The target was a bacterial DUF2218 domain-containing protein: MKYFHRTHVSPDQAIRKAAAFFAPRLPPVEEGARRRRFAGPIGRLTVTVLAEGGHYTLVTVETDQPGESEIDKLAKRFLAVVHTMEEPTHVLRGSY

The starting design was a minibinder of 94 residues: QGMALVAFYSESGELESLVLIKAEVDKNGEEYFDVDIMRGDEVLESTKATLEEARKILEEYVKRARKKGYKIVGDMLMFRNEELKKVIDEVLSQ

In silico complex, binder last:
Amino acid sequence: MKYFHRTHVSPDQAIRKAAAFFAPRLPPVEEGARRRRFAGPIGRLTVTVLAEGGHYTLVTVETDQPGESEIDKLAKRFLAVVHTMEEPTHVLRGSY
Amino acid sequence: QGMALVAFYSESGELESLVLIKAEVDKNGEEYFDVDIMRGDEVLESTKATLEEARKILEEYVKRARKKGYKIVGDMLMFRNEELKKVIDEVLSQ
């Protein structure tokens, strides 16, 4: 599956969080400034971050598994945690 | 399809916990909800639920948070799920 989240968290902060969140749970297989890949028994996962419009980061998580899979649960939990890295009073506009 | 997030912040502004409600579809095409209780990156509890069961779990966390004076922030992520959004709005408006 493929998941998208727009956030005010910087690309650097988002990619660092991806490393911290996934590495304990899923072996790293590619490390990069804007993309990280992980693969293990439960599947393959790719995180990509892209600066958009100067104010947003598009965080994309792609898996090779269906939406109810254990790896897709990790993807959704990661995006939820990224969402909480913004300030406590925020209400995200354009979150999909 | 879609998920709701309800975050609980202490009076000092620290994130204490998170209720994550994920709308899922089983192999038979039937909707169910995964409810995660998280602290930081850690899942403390995960429950497969009906929408009504998910509502009750959220209500208990909101009630506890209000007693402690915590700030409560709710949002919808990925897809709009109108049933789930209605539950979040109703519980948080109580």

The site lay mainly along a target helix carrying K73, K76, R77, A80, V81, H83 and T84, with K17, F21 and R25 on one flank. It was a patch of small, largely nonpolar side chains bordered by positive charges. The binder met it with a five-stranded sheet, placing leucines over the patch and acidic residues beside the charges. Plausible as they may sound, the structures and binding effects that follow were all predicted, and none was measured.

Let's begin with L18F, under which the predicted affinity moved upward. In the binder's second strand, the leucine had reached only the target's T84, whereas the phenylalanine also covered A80 and V81. Small side chains like these leave room for a ring, so the gain probably came from burying more nonpolar surface. This mutant became the baseline.

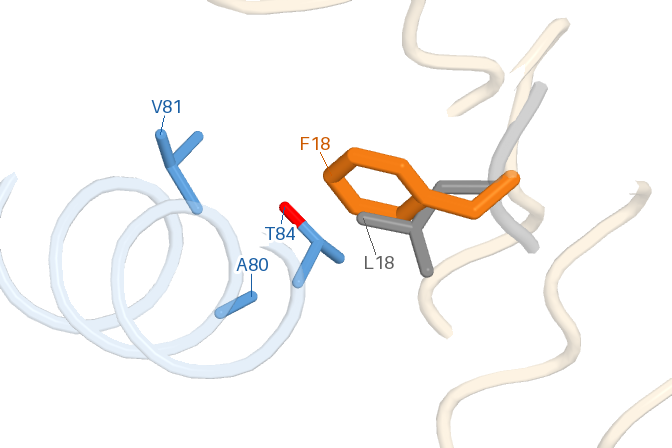
L18F beside the target's A80, V81 and T84, with the old side chain in gray, the new one in orange and target residues in blue. Throughout, dashed lines are the polar contacts of just the one model drawn; some don't hold up in repeat predictions, and the text doesn't count them.

Introducing Y9R gave no real shift in predicted binding. The tyrosine, in the first strand, had rested against the target's P88. The arginine kept that contact and added a hydrogen bond to the backbone of T84, but such a bond may do little more than replace one made with water. The baseline stayed.

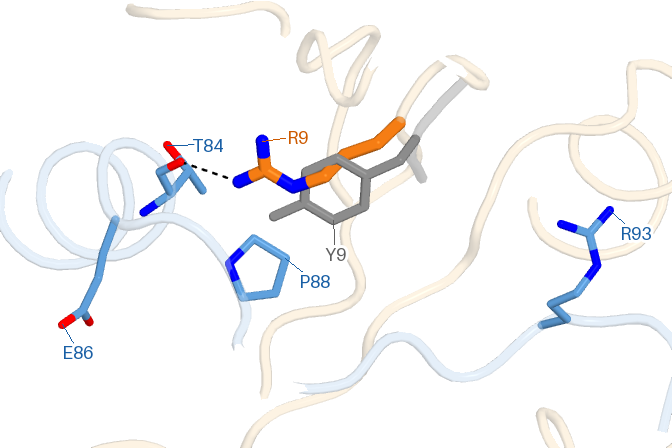
Y9R with the target's T84, E86, P88 and R93.

D41Q, in a binder loop, had a neutral influence on modelled binding and was not kept. The aspartate had formed a salt bridge with the target's K17, touched F21 and hydrogen-bonded through the backbone to R25. Glutamine gave up the salt bridge, kept the rest, and reached V81 and the backbone of A20. Perhaps the gains and the loss cancelled.

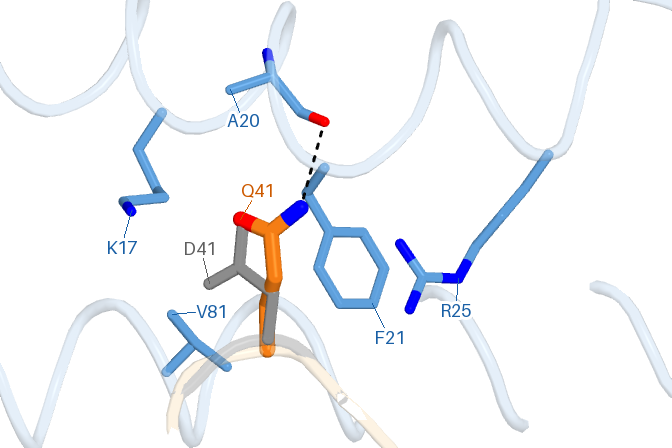
D41Q with the target's K17, A20, F21, R25 and V81.

Under M3E, the computed affinity moved downward. The methionine in the first strand had lain against the target's K76, and you might expect a glutamate to pair with that lysine. Instead it only grazed it, which suggests that a useful nonpolar contact was traded for an unpartnered charge. Methionine stayed.

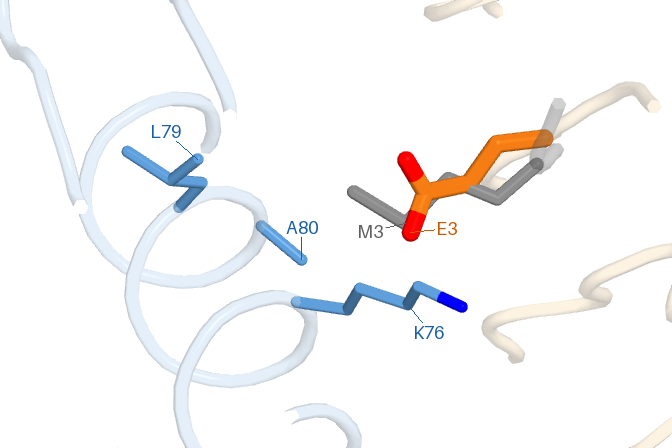
M3E with the target's K76, L79 and A80.

With Y9K, what we got was essentially no shift in predicted binding. The lysine hardly reached the target's P88, where the tyrosine had rested, so that contact seemed to be worth little. The baseline was unchanged.

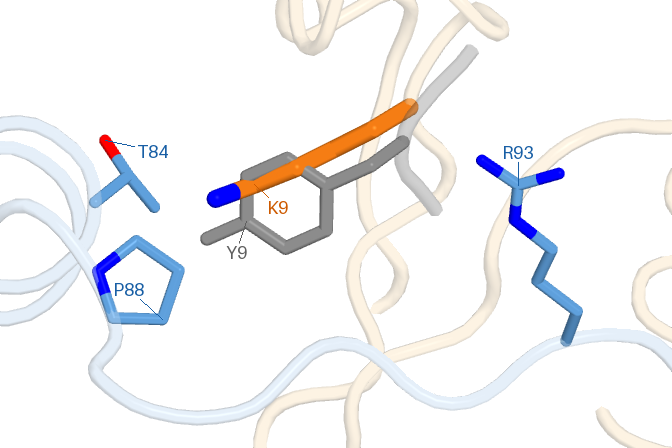
Y9K with the target's T84, P88 and R93.

L5D/L20V, in the binder's first and second strands, strongly disfavored binding in the model and was dropped. L5 had covered the target's A80 and T84, while the aspartate touched H83 instead. L20 had spanned R77 and A80, while the shorter valine reached only A80. The binder's E24 also came near the like charge of the target's D72. Putting a charge by the nonpolar patch and thinning its cover could both have hurt, and this mutant could not separate the two.

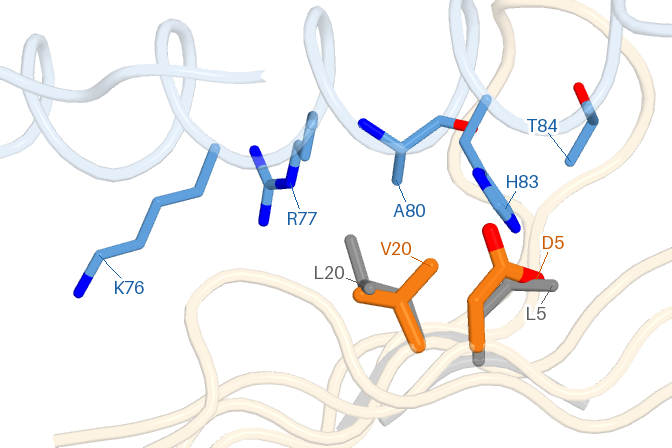
L5D/L20V with the target's K76, R77, A80, H83 and T84.

Under K22M/K48R, the predicted affinity rose. K22, in the second strand, had leaned on the target's K76 while sitting close to the like charge of R77. Methionine removed that repulsion and lay along both K73 and K76, whose long stems offer nonpolar surface. Position 48, in the fourth strand, had no lasting target contact with either residue. That made K22M the likelier contributor, although it was never tested alone. Both edits joined L18F in the baseline.

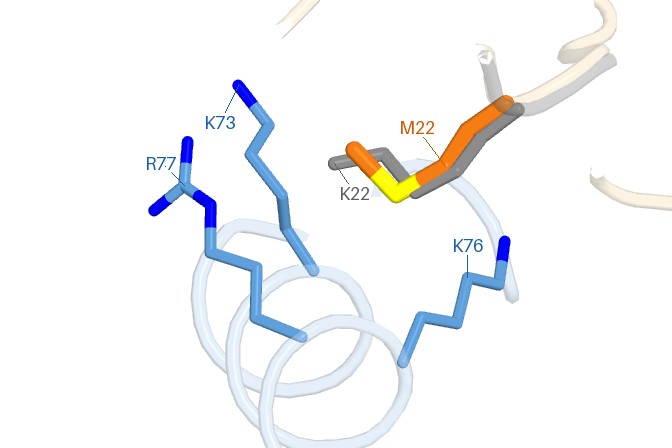
K22M with the target's K73, K76 and R77.

Introducing D41S/V43D brought a steep decline in predicted binding. In the loop, serine kept the contact with the target's F21 and the backbone bond to R25, but lost V81, which D41 touched in this baseline. In the fourth strand, V43 had sat against R77, and the aspartate formed a salt bridge with R25 instead. The binder's M22 also lost the target's K73. The new charge pair apparently could not make up for the lost packing, whichever edit was more responsible. Neither was kept.

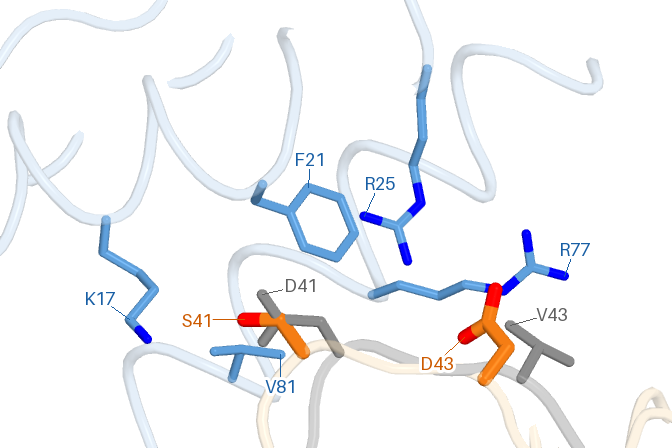
D41S/V43D with the target's K17, F21, R25, R77 and V81.

Y9R, tried again on the new baseline, had a neutral influence on computed binding. Here the tyrosine had no lasting target contact, while the arginine touched P88 and bonded to the backbone of T84. Extra contacts at this edge seemed to count for little, and tyrosine remained.

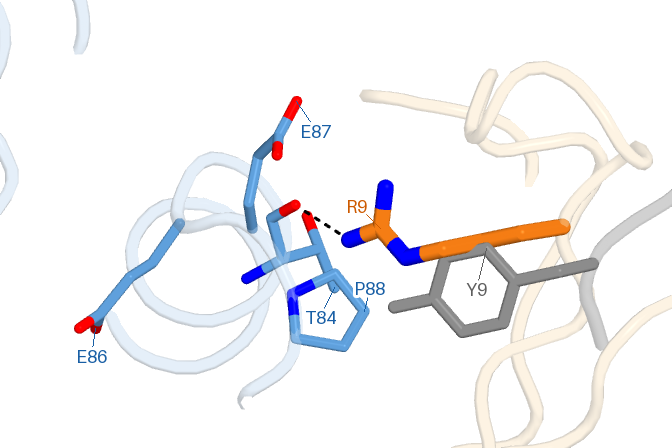
Y9R with the target's T84, E86, E87 and P88.

Under L20E, the modelled affinity fell. Glutamate touched the target's R77 and A80, just as leucine had, but formed no salt bridge with the arginine. The binder's S46 did gain a hydrogen bond to R77. The likely cost was stripping water from a charge in a spot suited to a hydrocarbon, and leucine stayed.

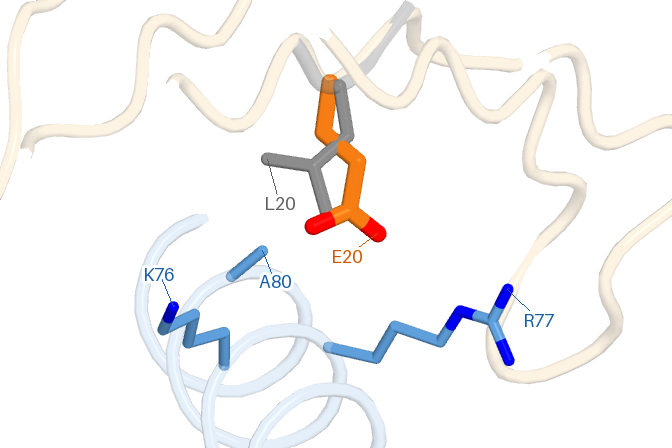
L20E with the target's K76, R77 and A80.

With D36H/K71H came a decline in predicted binding. D36, in the third strand, had formed a salt bridge with the target's R77, and histidine merely rested against it. Position 71, in the fifth strand, made no stable target contact before or after. The binder shifted on the target, its Y32 gaining a hydrogen bond to K73 as its M22 lost that lysine. The missing salt bridge was the natural suspect, though K71H could not be excluded. The pair was discarded.

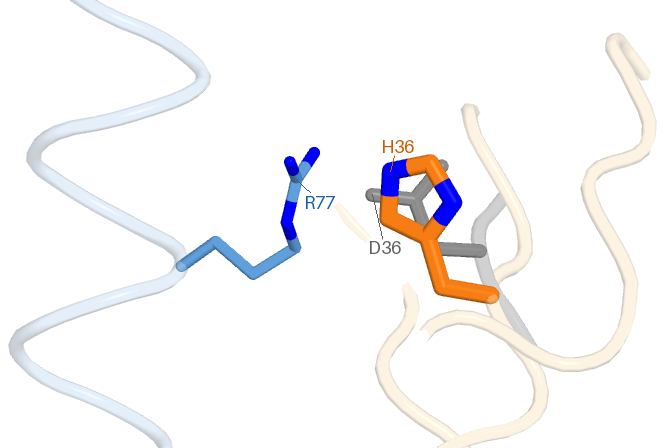
D36H with the target's R77.

I88V neither favored nor disfavored binding in the model. This position, in the binder's second helix, had no lasting contact with the target as either residue, so trimming one carbon presumably left the interface alone. The baseline held.

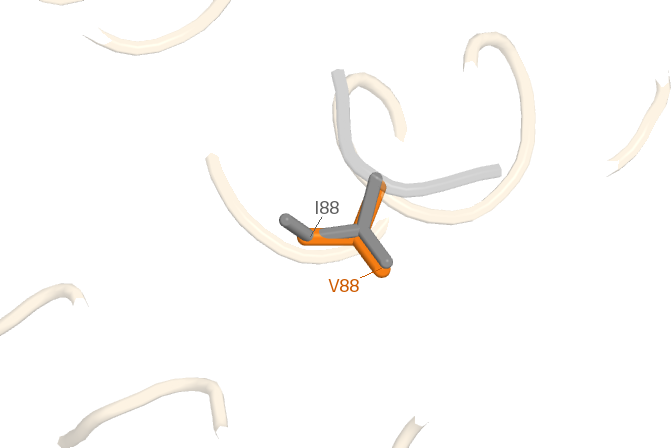
I88V, with no target residue close enough to be drawn.

Under V73K, the predicted affinity did not appreciably move. Neither the valine nor the lysine, in the binder's fifth strand, settled against the target. The added positive charge was probably too far from the basic site to matter, and it was not carried forward.

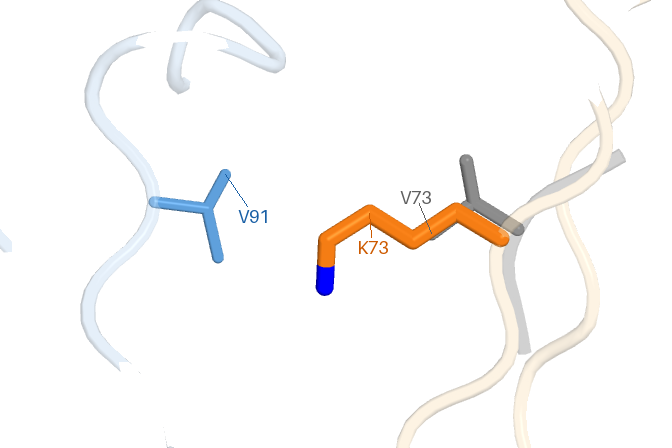
V73K in the binder, with the target's V91.

Introducing L20T/D41F gave a decline in computed binding. Threonine lost the leucine's contact with the target's R77 and only brushed A80. Phenylalanine kept the loop's contacts with F21, V81 and R25, and added K17 and A20. One reading is that more contact on the flank could not repay a loss at the center, but the ring may have carried its own cost. Both edits were dropped.

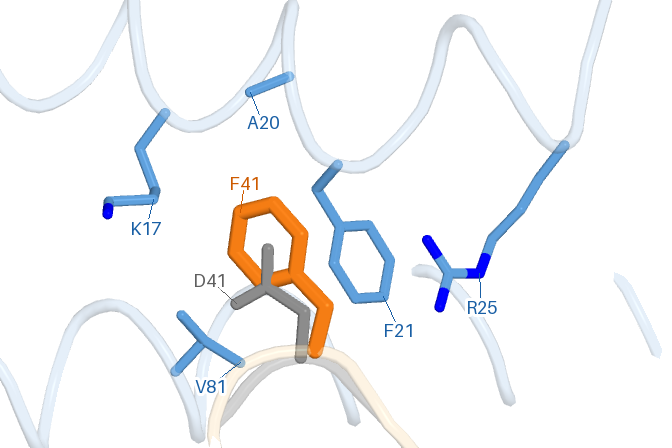
D41F with the target's K17, A20, F21, R25 and V81.

V43Y strongly disfavored predicted binding and was not retained. Tyrosine lay against the target's R77, as valine had, and the contacts did not explain so large a fall. Possibly the ring was too bulky here, or the sheet benefited from valine, whose branched shape suits a strand.

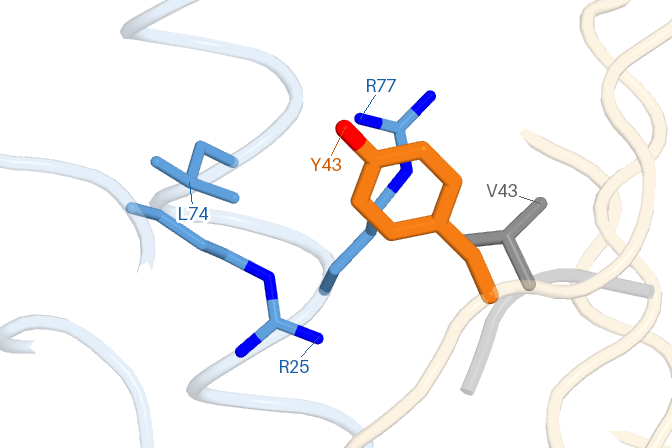
V43Y with the target's R25, L74 and R77.

Under Y9R/K67E, the modelled affinity stayed about level. Arginine once more reached the target's P88 and the backbone of T84, where the baseline tyrosine had no firm contact. Position 67, in the binder's first helix, stayed off the target with either charge, so complementing a basic site from a distance seemed to offer little. The baseline stood.

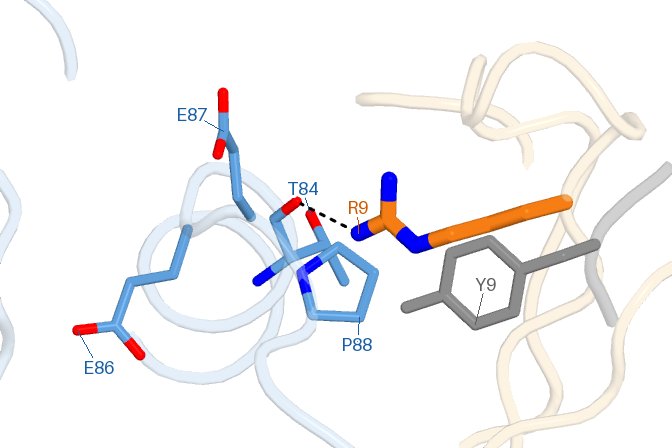
Y9R with the target's T84, E86, E87 and P88.

With L5I, we got no clear shift in predicted binding. Leucine had covered the target's A80 and T84, and isoleucine covered A80 and H83. A nonpolar side chain of the same size apparently served about as well, and leucine was retained.

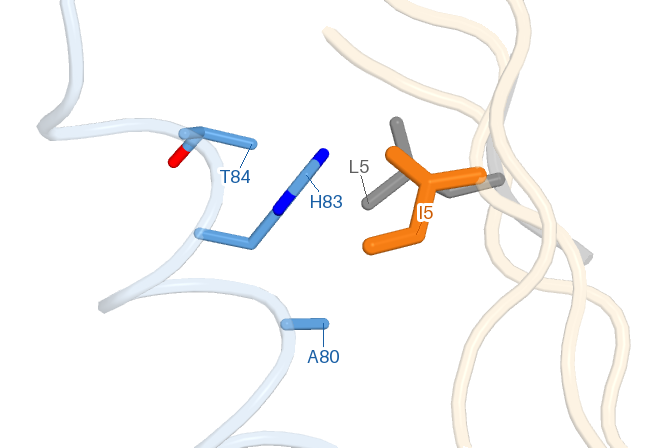
L5I with the target's A80, H83 and T84.

D36Q disfavored binding in the model. The salt bridge with the target's R77 became a hydrogen bond, and the binder shifted position. With no second edit involved, this supported the earlier suspicion about D36H: the position seemed to need its negative charge, and a neutral polar group was no substitute. Aspartate stayed.

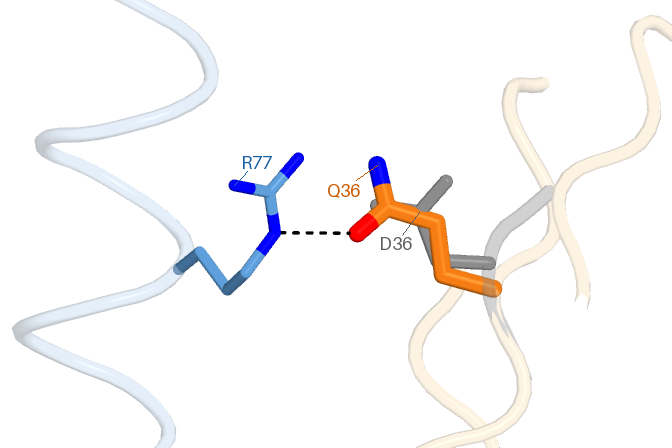
D36Q with the target's R77.

Under L20K, the predicted affinity moved downward. Lysine touched the target's K76 as well as R77 and A80, but it put a positive charge among positive neighbors. The binder shifted, and both its M22 contact and its D34 salt bridge with the target's K73 were lost. Since glutamate had also fared worse here, the position probably needed leucine's nonpolar bulk more than a charge of either sign. The edit was not kept.

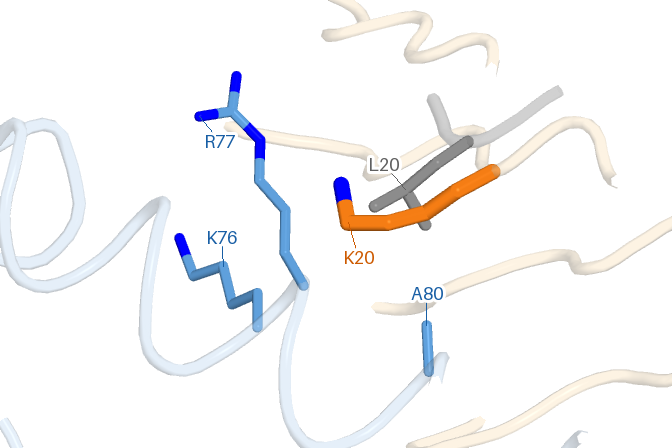
L20K with the target's K76, R77 and A80.

The best design overall was therefore L18F/K22M/K48R, which was predicted to bind better than the start and had a confidently modelled interface.

Its sequence was: QGMALVAFYSESGELESFVLIMAEVDKNGEEYFDVDIMRGDEVLESTRATLEEARKILEEYVKRARKKGYKIVGDMLMFRNEELKKVIDEVLSQ

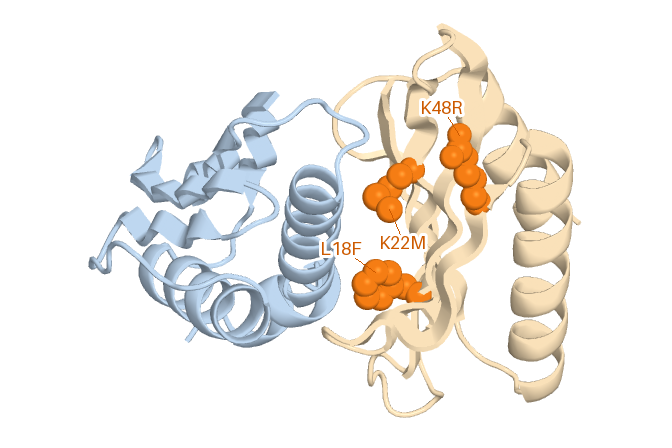
The whole final complex, with the target in pale blue, the binder in pale orange and the side chains that differ from the start as orange spheres.

So what did this target want from a binder? The predictions favored nonpolar cover over its A80 and T84, supplied by the binder's L5, L15, F18 and L20. Position 18 did better with an aromatic ring, position 5 accepted isoleucine, and every mutant that replaced L20 fared worse. They also favored nonpolar side chains along the stems of the target's basic residues: M3 against K76, V43 against R77 and, probably, M22 against K73 and K76.

Around that packing, the favored design placed acids where they could meet the charged tips. The binder's D36 paired with R77 and had the clearest support. Its E24 paired with K76 and its D34 with K73, while its D75 and L77 met H83 and its M78 met Y3, although none of these was edited. Loop position 41 held the flank at the target's F21 and R25, as either aspartate or glutamine, and edits at binder positions 9, 67, 73 and 88 made little difference.

The predictions argued against a charge at binder position 3 or 20, a neutral residue at 36 and a bulky ring at 43. Less certainly, because they came in paired edits, they argued against aspartate at 5 or 43 and a smaller residue at 20. Basic as this site was, the predictions favored keeping its nonpolar contacts over trading them for more negative charge.